# Designing a minibinder against an actinomycete carrier domain-containing protein

Target, a carrier domain-containing protein from Actinomycetes: MDMVSVLKKALSEASEIPVESLQDDAALEQQGISSFQLVTAYVWLENELDISFQGDQMPYSTTVTIAELAKVVEEIRVGA

Starting binder: SSKVKIKKRIIELALKVMDILKEEIRENPEGNHEELIKIIEEFAKEVEKLEKEVKEEEEEEEEEEN

This is the structural model for those sequences.
């Protein structure tokens, strides 16, 4: 499972930015993704991965990159 | 209904994040909180919007049955 690809799909669903426009190494805010859209994407991920996130597990800051988020999500998924 | 369930989950998670941000402000009262306050205000507005959408969708489902 390629977590970057899964995360890009979730972010695209939450933001309406096409998957092909999302960049792995740019901050979410540089790509026009808001903190609320990030939270929305987490819910899409829950459904895709069949897991449940806690509010204190997930970054809410949009200064992170998609690559960094993918590592965080994978660590949460494995530990679940 | 599954769209309603997703929206309700978004509301739940957003409220938890808002509580976390409010606690960070309380713990650091002399810090610059402009970004955190903006996020809290955005979340409050979006949660209110989603709550109205959920209510409307539930009412539409009932009216179609009647």
């Amino acid at each position: 499972m390629d977590m970057v690809s899964v995360l890009k799909k979730a972010l695209s669903e939450a933001s309406e930015i096409p998957v092909e426009s999302l960049q792995d190494d740019a901050a979410l805010e540089q790509q026009g993704i808001s903190s609320f859209q990030l939270v929305t994407a987490y819910v899409w991920l829950e459904n895709e991965l069949d897991i449940s996130f806690q509010g204190d597990q997930m970054p809410y800051s949009t200064t992170v990159t998609i690559a960094e988020l993918a590592k965080v999500v994978e660590e949460i998924r494995v530990g679940a | 209904s599954s769209k309603v369930k997703i929206k309700k989950r978004i509301i739940e998670l957003a409220l938890k994040v808002m509580d976390i941000l409010k606690e960070e402000i309380r713990e650091n009262p002399e810090g610059n909180h402009e970004e955190l306050i903006k996020i809290i205000e955005e979340f409050a507005k979006e949660v209110e919007k989603l709550e109205k959408e959920v209510k409307e969708e539930e009412e539409e489902e009932e009216e179609e049955e009647n």

All structures and binding effects described here were predicted by computation, and none was measured experimentally.

## Mutant 1: Val17 to Met and Leu21 to Phe

Predicted binding rose when the binder's Val17 became Met and Leu21 became Phe. Both residues, on helix 1, had rested against the target's Tyr60. Phe21 kept that contact, while the longer Met17 reached the target's Val39, Gly55 and Met58. The binder's Ile39 also met Tyr60, although its Glu24 lost a hydrogen bond there. Broader nonpolar contact probably outweighed that loss, but neither replacement could be credited alone. Both were carried forward.

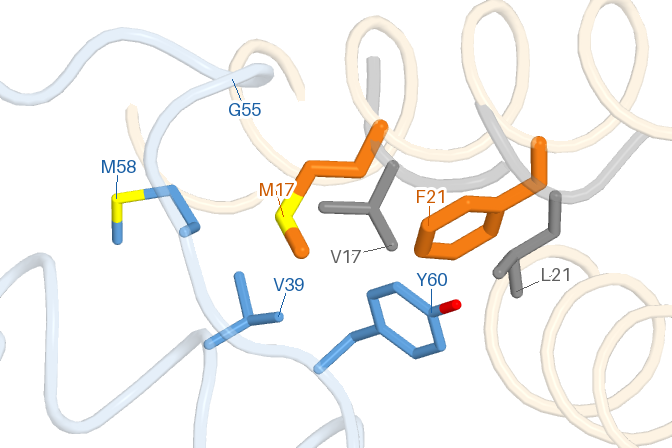
Val17 to Met and Leu21 to Phe beside target Val39, Gly55, Met58 and Tyr60, with old side chains gray, new ones orange and target residues blue. Only one of the repeated predictions is pictured each time, with dashes for its possible hydrogen bonds; the discussion ignores those that don't recur across predictions.

## Mutant 2: Ile10 to Tyr

The affinity of the Ile10 to Tyr mutant was estimated to be far lower than that of the best design so far. On helix 1, isoleucine had fitted against the target's Phe36, Thr40 and Val43. Tyrosine kept Thr40 and reached Val39, but lost Phe36 and Val43, and the binder's Leu13 came away from Val39. The rigid ring was probably too bulky for this site.

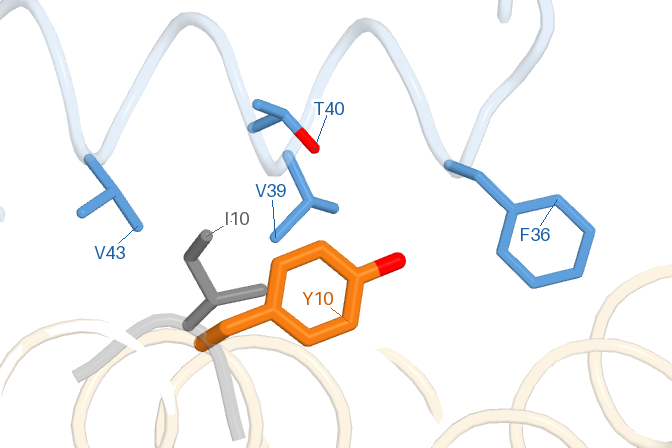
Ile10 to Tyr, with target Phe36, Val39, Thr40 and Val43.

## Mutant 3: Leu36 to Gln

Judging by the model, Leu36 to Gln was a loss for binding. Leucine on the binder's helix 2 had lain against the target's Tyr60, which glutamine only grazed. A polar amide was presumably a poorer partner for the aromatic ring, and leucine was retained.

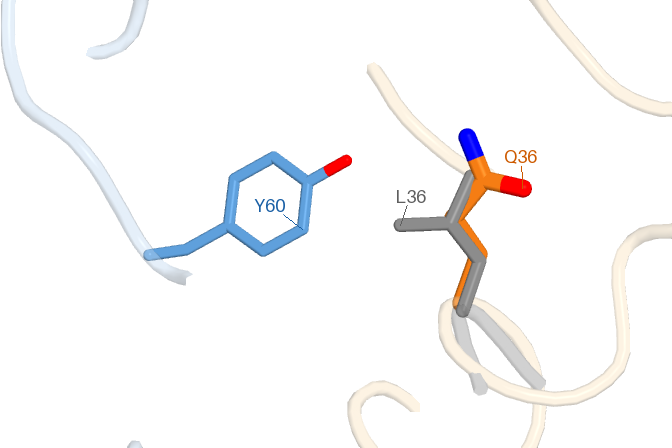
Leu36 to Gln, with target Tyr60.

## Mutant 4: Ile6 to Ala and Glu46 to Met

Modelled binding deteriorated after the binder's Ile6 was changed to Ala and its Glu46 to Met. Ile6, on helix 1, had only brushed the target's Val43 and Asn47, and alanine kept just the faint Val43 contact. On helix 2, Met46 met the target's Phe36 as glutamate had. These small differences did not explain the decline, and neither replacement was kept.

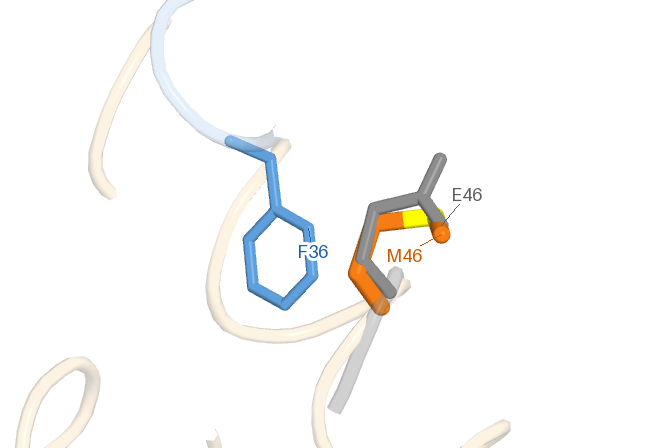
The binder's Glu46 to Met, with target Phe36.

## Mutant 5: Arg9 to Lys and Ile39 to Leu

Once the binder acquired Arg9 to Lys and Ile39 to Leu, the complex was predicted to be less stable. Arg9, on helix 1, had formed a salt bridge with the target's Glu46 and a hydrogen bond to the backbone of its Phe53. Lysine lost both and kept only the contact with target Val43. On helix 2, Leu39 held the target's Tyr60 but lost Ser35. Arginine's broad guanidinium group can bridge partners that lysine's single amine may not, although either replacement could have contributed.

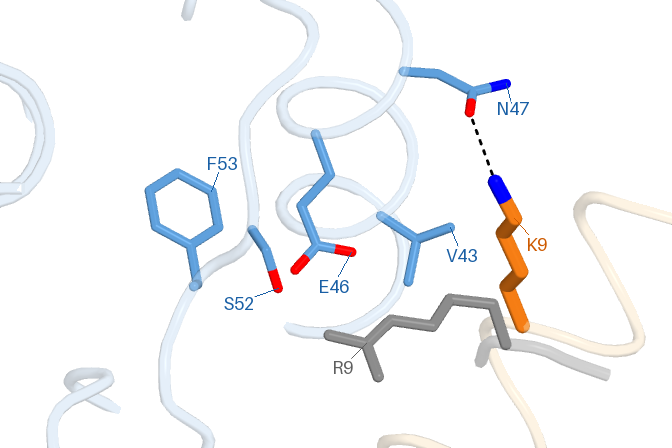
Arg9 to Lys, with target Val43, Glu46, Asn47, Ser52 and Phe53.

## Mutant 6: Phe43 to Met and Glu46 to His

Given Phe43 to Met and Glu46 to His, both on the binder's helix 2, computed binding dropped. Phe43 had covered the target's Ser35, Phe36 and Val39; methionine no longer reached Val39, while His46 preserved the contact with Phe36. The binder's Leu13 and Met17 also left Val39. This wider rearrangement may have been costly, but it could not be assigned to either replacement.

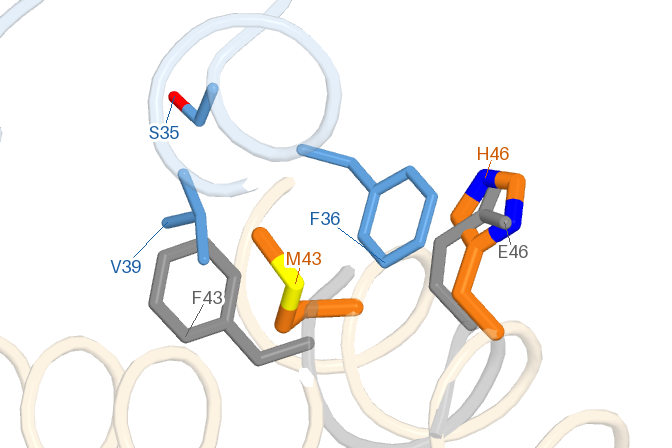
Phe43 to Met and Glu46 to His, with target Ser35, Phe36 and Val39.

## Mutant 7: Phe43 to Leu and Glu46 to Ile

The mutant combining Phe43 to Leu with Glu46 to Ile had a much lower estimated affinity than the best design so far. Both new side chains touched the target's Phe36, but position 43 lost Ser35 and Val39. The binder's Leu13 lost target Val39, and its Leu36 lost Tyr60. Making this part of helix 2 more aliphatic apparently did not ensure a good fit, though the pairing hid which replacement mattered.

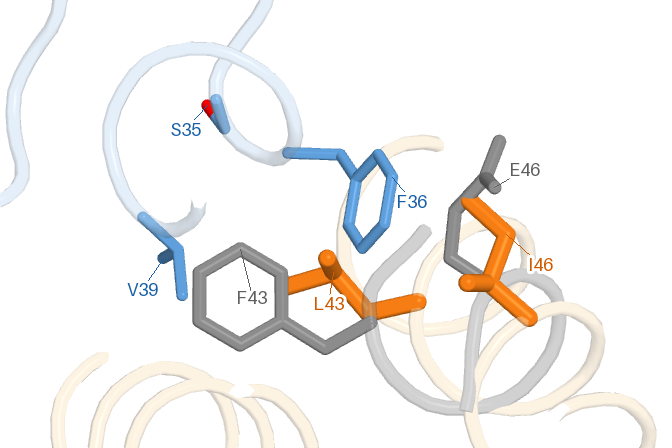
Phe43 to Leu and Glu46 to Ile, with target Ser35, Phe36 and Val39.

## Mutant 8: Met17 to Ser and Glu42 to Asp

In the prediction, Met17 to Ser together with Glu42 to Asp counted against binding. Ser17 touched and hydrogen-bonded to the target's Tyr60 but gave up methionine's reach to Val39, Gly55 and Met58. On helix 2, Glu42 had hydrogen-bonded to the target's Ser34 and the Phe36 backbone, whereas aspartate made no lasting contact. Both side chains had been shortened, and the new hydrogen bond seemingly could not compensate.

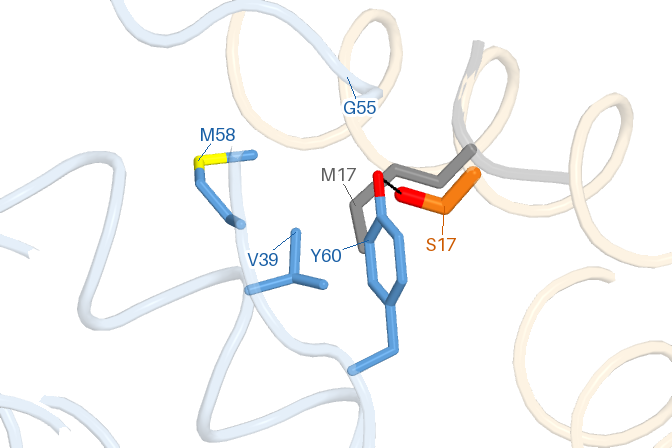
Met17 to Ser, with target Val39, Gly55, Met58 and Tyr60.

## Mutant 9: Ile10 to Val

Predicted binding remained comparable after Ile10 to Val. Valine, also branched and nonpolar but one carbon smaller, met the same target residues: Phe36, Thr40 and Val43. The extra carbon seemed dispensable, but with nothing gained, isoleucine stayed.

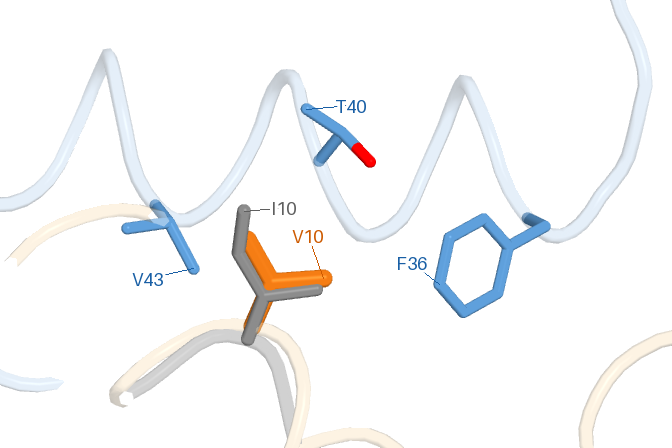
Ile10 to Val, with target Phe36, Thr40 and Val43.

## Mutant 10: Ile6 to Phe

With Ile6 to Phe in the binder, the complex was expected to be more stable. Where isoleucine had skimmed the target's Val43 and Asn47, phenylalanine settled against Thr40, Val43 and Trp44. The binder's Arg9 also lay closer along the target's Glu46. The larger ring probably covered nonpolar surface that had been underused. Phe6 joined Met17 and Phe21 in the best design so far.

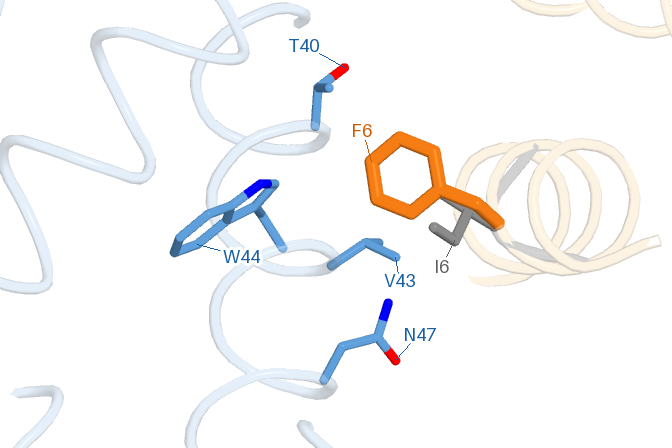
Ile6 to Phe, with target Thr40, Val43, Trp44 and Asn47.

## Mutant 11: Ile10 to Met and Glu35 to Arg

Modelled binding fell with Ile10 to Met and Glu35 to Arg. Met10 retained isoleucine's target partners, Phe36, Thr40 and Val43. On helix 2, Arg35 exchanged a hydrogen bond to the target's Ser61 for one to Thr62 and a salt bridge with Glu29. These contacts did not account for the result. Ordering longer, more flexible side chains may have carried a cost, and the pair was discarded.

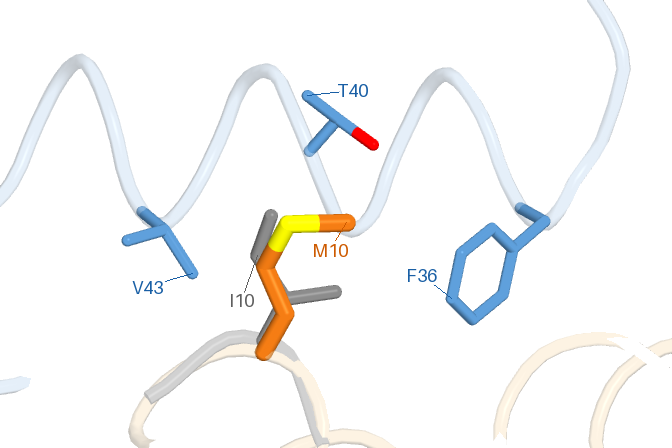
Ile10 to Met, with target Phe36, Thr40 and Val43.

## Mutant 12: Arg9 to Gln and Phe43 to Ile

Affinity with Arg9 to Gln and Phe43 to Ile was estimated to be far below that of the best design so far. Neutral Gln9 hydrogen-bonded to the target's Asn47, but lost the Glu46 salt bridge and the bond to the Phe53 backbone. Ile43 kept only the target's Phe36. As in mutant 5, the loss of arginine's polar contacts was a plausible cause, although it was again not isolated.

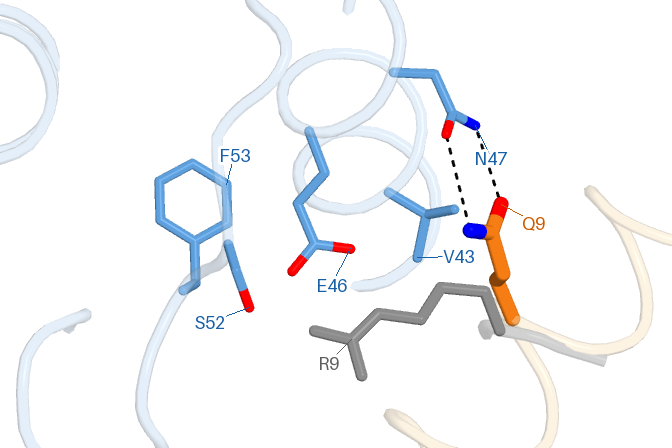
Arg9 to Gln, with target Val43, Glu46, Asn47, Ser52 and Phe53.

## Mutant 13: Met17 to Val and Phe43 to His

On the computed evidence, Met17 to Val with Phe43 to His was a setback for binding. Met17 had by then spanned the target's Val39, Gly55 and Tyr60; the restored valine reached only Tyr60. His43 kept the target's Ser35 and Phe36 but also lost Val39. Withdrawing both side chains from that nonpolar residue may have weakened the interface, and neither replacement was adopted.

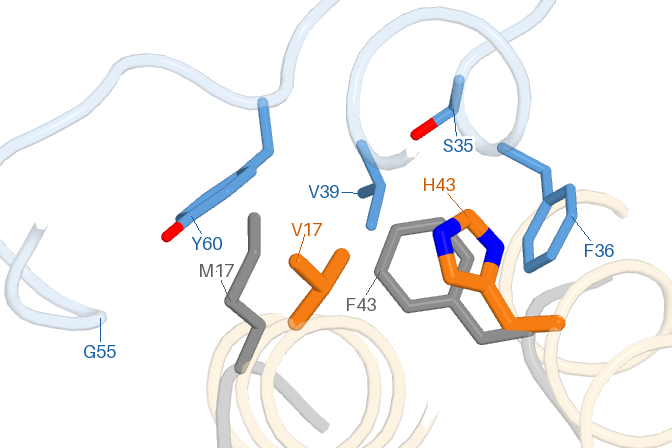
Met17 to Val and Phe43 to His, with target Ser35, Phe36, Val39, Gly55 and Tyr60.

## Mutant 14: Leu13 to His

Predicted binding deteriorated sharply after Leu13 to His. Leucine, in the middle of helix 1, had rested on the target's Val39. Histidine instead lay against the target's Glu46 and Phe53 and hydrogen-bonded to Glu46, while the binder's Leu36 and Ile39 both lost Tyr60. A polar ring at this central position probably disturbed more packing than its hydrogen bond repaid.

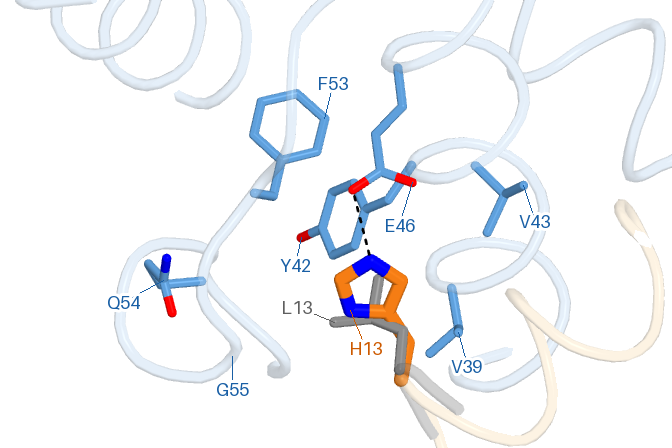
Leu13 to His, with target Val39, Tyr42, Val43, Glu46, Phe53, Gln54 and Gly55.

## Mutant 15: Ile10 to Val

When the binder acquired Ile10 to Val, this time alongside Phe6, the modelled complex was about as stable as before. Valine again preserved the contacts with the target's Phe36, Thr40 and Val43, suggesting that either branched residue suited the site. Isoleucine remained.

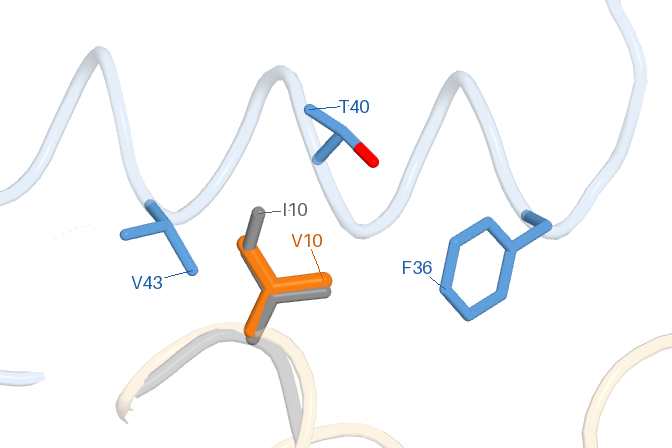
Ile10 to Val in the Phe6 background, with target Phe36, Thr40 and Val43.

## Mutant 16: Glu34 to Ser

Computed binding stayed level given Glu34 to Ser. Neither side chain at this helix 2 position made persistent contact with the target, which probably explained why removing the charge mattered little. The replacement was not carried forward.

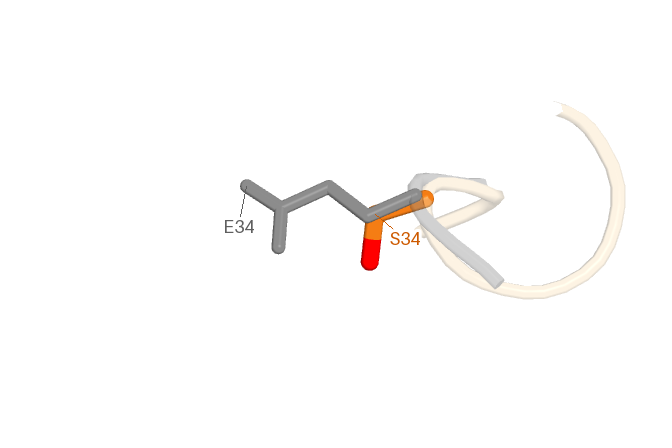
Glu34 to Ser, with no target residue near enough to be drawn.

## Mutant 17: Phe43 to Thr

The Phe43 to Thr mutant's estimated affinity was higher than that of the best design so far. Threonine gave up the ring's contacts with the target's Ser35 and Val39 and scarcely reached Phe36. On helix 1, however, Leu13 gained the target's Tyr42 and Gly55, and Ala14 gained Phe36, although Met17 and Ile20 lost Gly55 and Phe6 lost Thr40.

The smaller residue may have let helix 1 settle differently, but the contacts did not fully explain the gain. Every earlier replacement at position 43 had come with a second change, so those mutants had never shown that phenylalanine was required. Thr43 was kept.

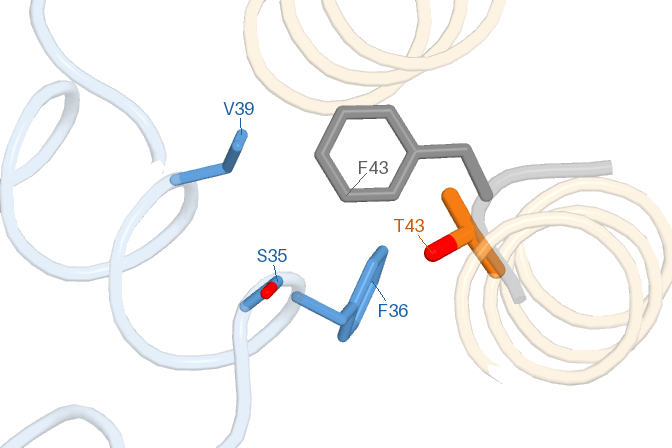
Phe43 to Thr, with target Ser35, Phe36 and Val39.

## Mutant 18: Arg9 to Phe

By the model's account, Arg9 to Phe was a severe loss for binding. The mutant could not be placed reliably on the target, so its contacts were unknown. Phenylalanine could supply neither arginine's salt bridge to the target's Glu46 nor its hydrogen bond to the Phe53 backbone. This single replacement supported the inference that arginine anchored the complex.

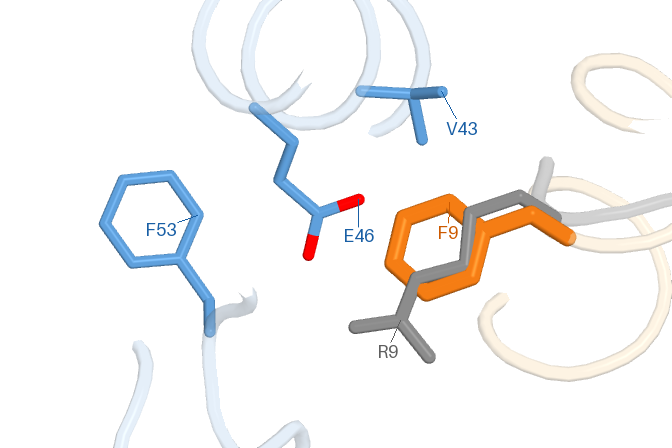
Arg9 to Phe, laid onto the earlier design's pose, with target Val43, Glu46 and Phe53.

## The final design

The best design overall was mutant 17, which carried Ile6 to Phe, Val17 to Met, Leu21 to Phe and Phe43 to Thr. It was predicted to bind far better than the starting binder, and its interface was modelled with confidence.

Final binder: SSKVKFKKRIIELALKMMDIFKEEIRENPEGNHEELIKIIEETAKEVEKLEKEVKEEEEEEEEEEN

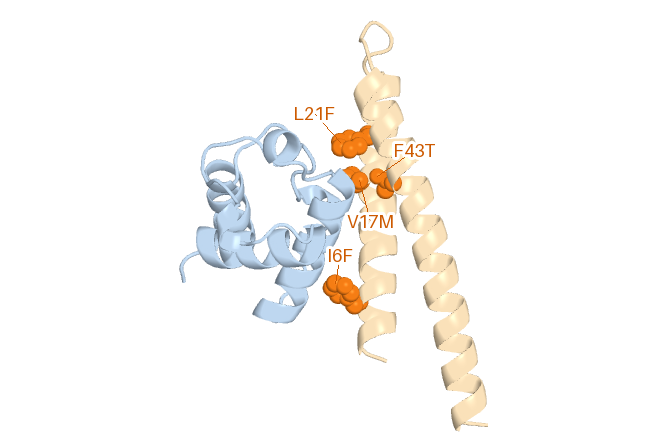
The final complex, with the target pale blue, the binder pale orange and side chains that differ from the start as orange spheres.

## What the target wanted from a binder

The predictions favored a largely nonpolar face on the binder's helix 1. Position 6 suited an aromatic ring against the target's Val43 and Trp44, and position 10 a compact, branched Ile or Val against Phe36, Thr40 and Val43. Leu13 and Met17 covered the target's Val39 and, with Ile20 and Phe21, gathered around Tyr60. The key polar residue was Arg9, which engaged both the target's Glu46 and its Phe53 backbone.

On helix 2, the binder's Glu46 and Leu50 lay against the target's Phe36. Small Thr was preferred to Phe at position 43, and Leu to Gln at position 36.

The predictions argued against replacing Arg9, placing a bulky ring at position 10 or putting a polar ring at position 13. Shortening Met17 was also disfavored, though only in paired replacements. New hydrogen bonds and salt bridges did not by themselves improve predicted binding, particularly where they displaced nonpolar packing.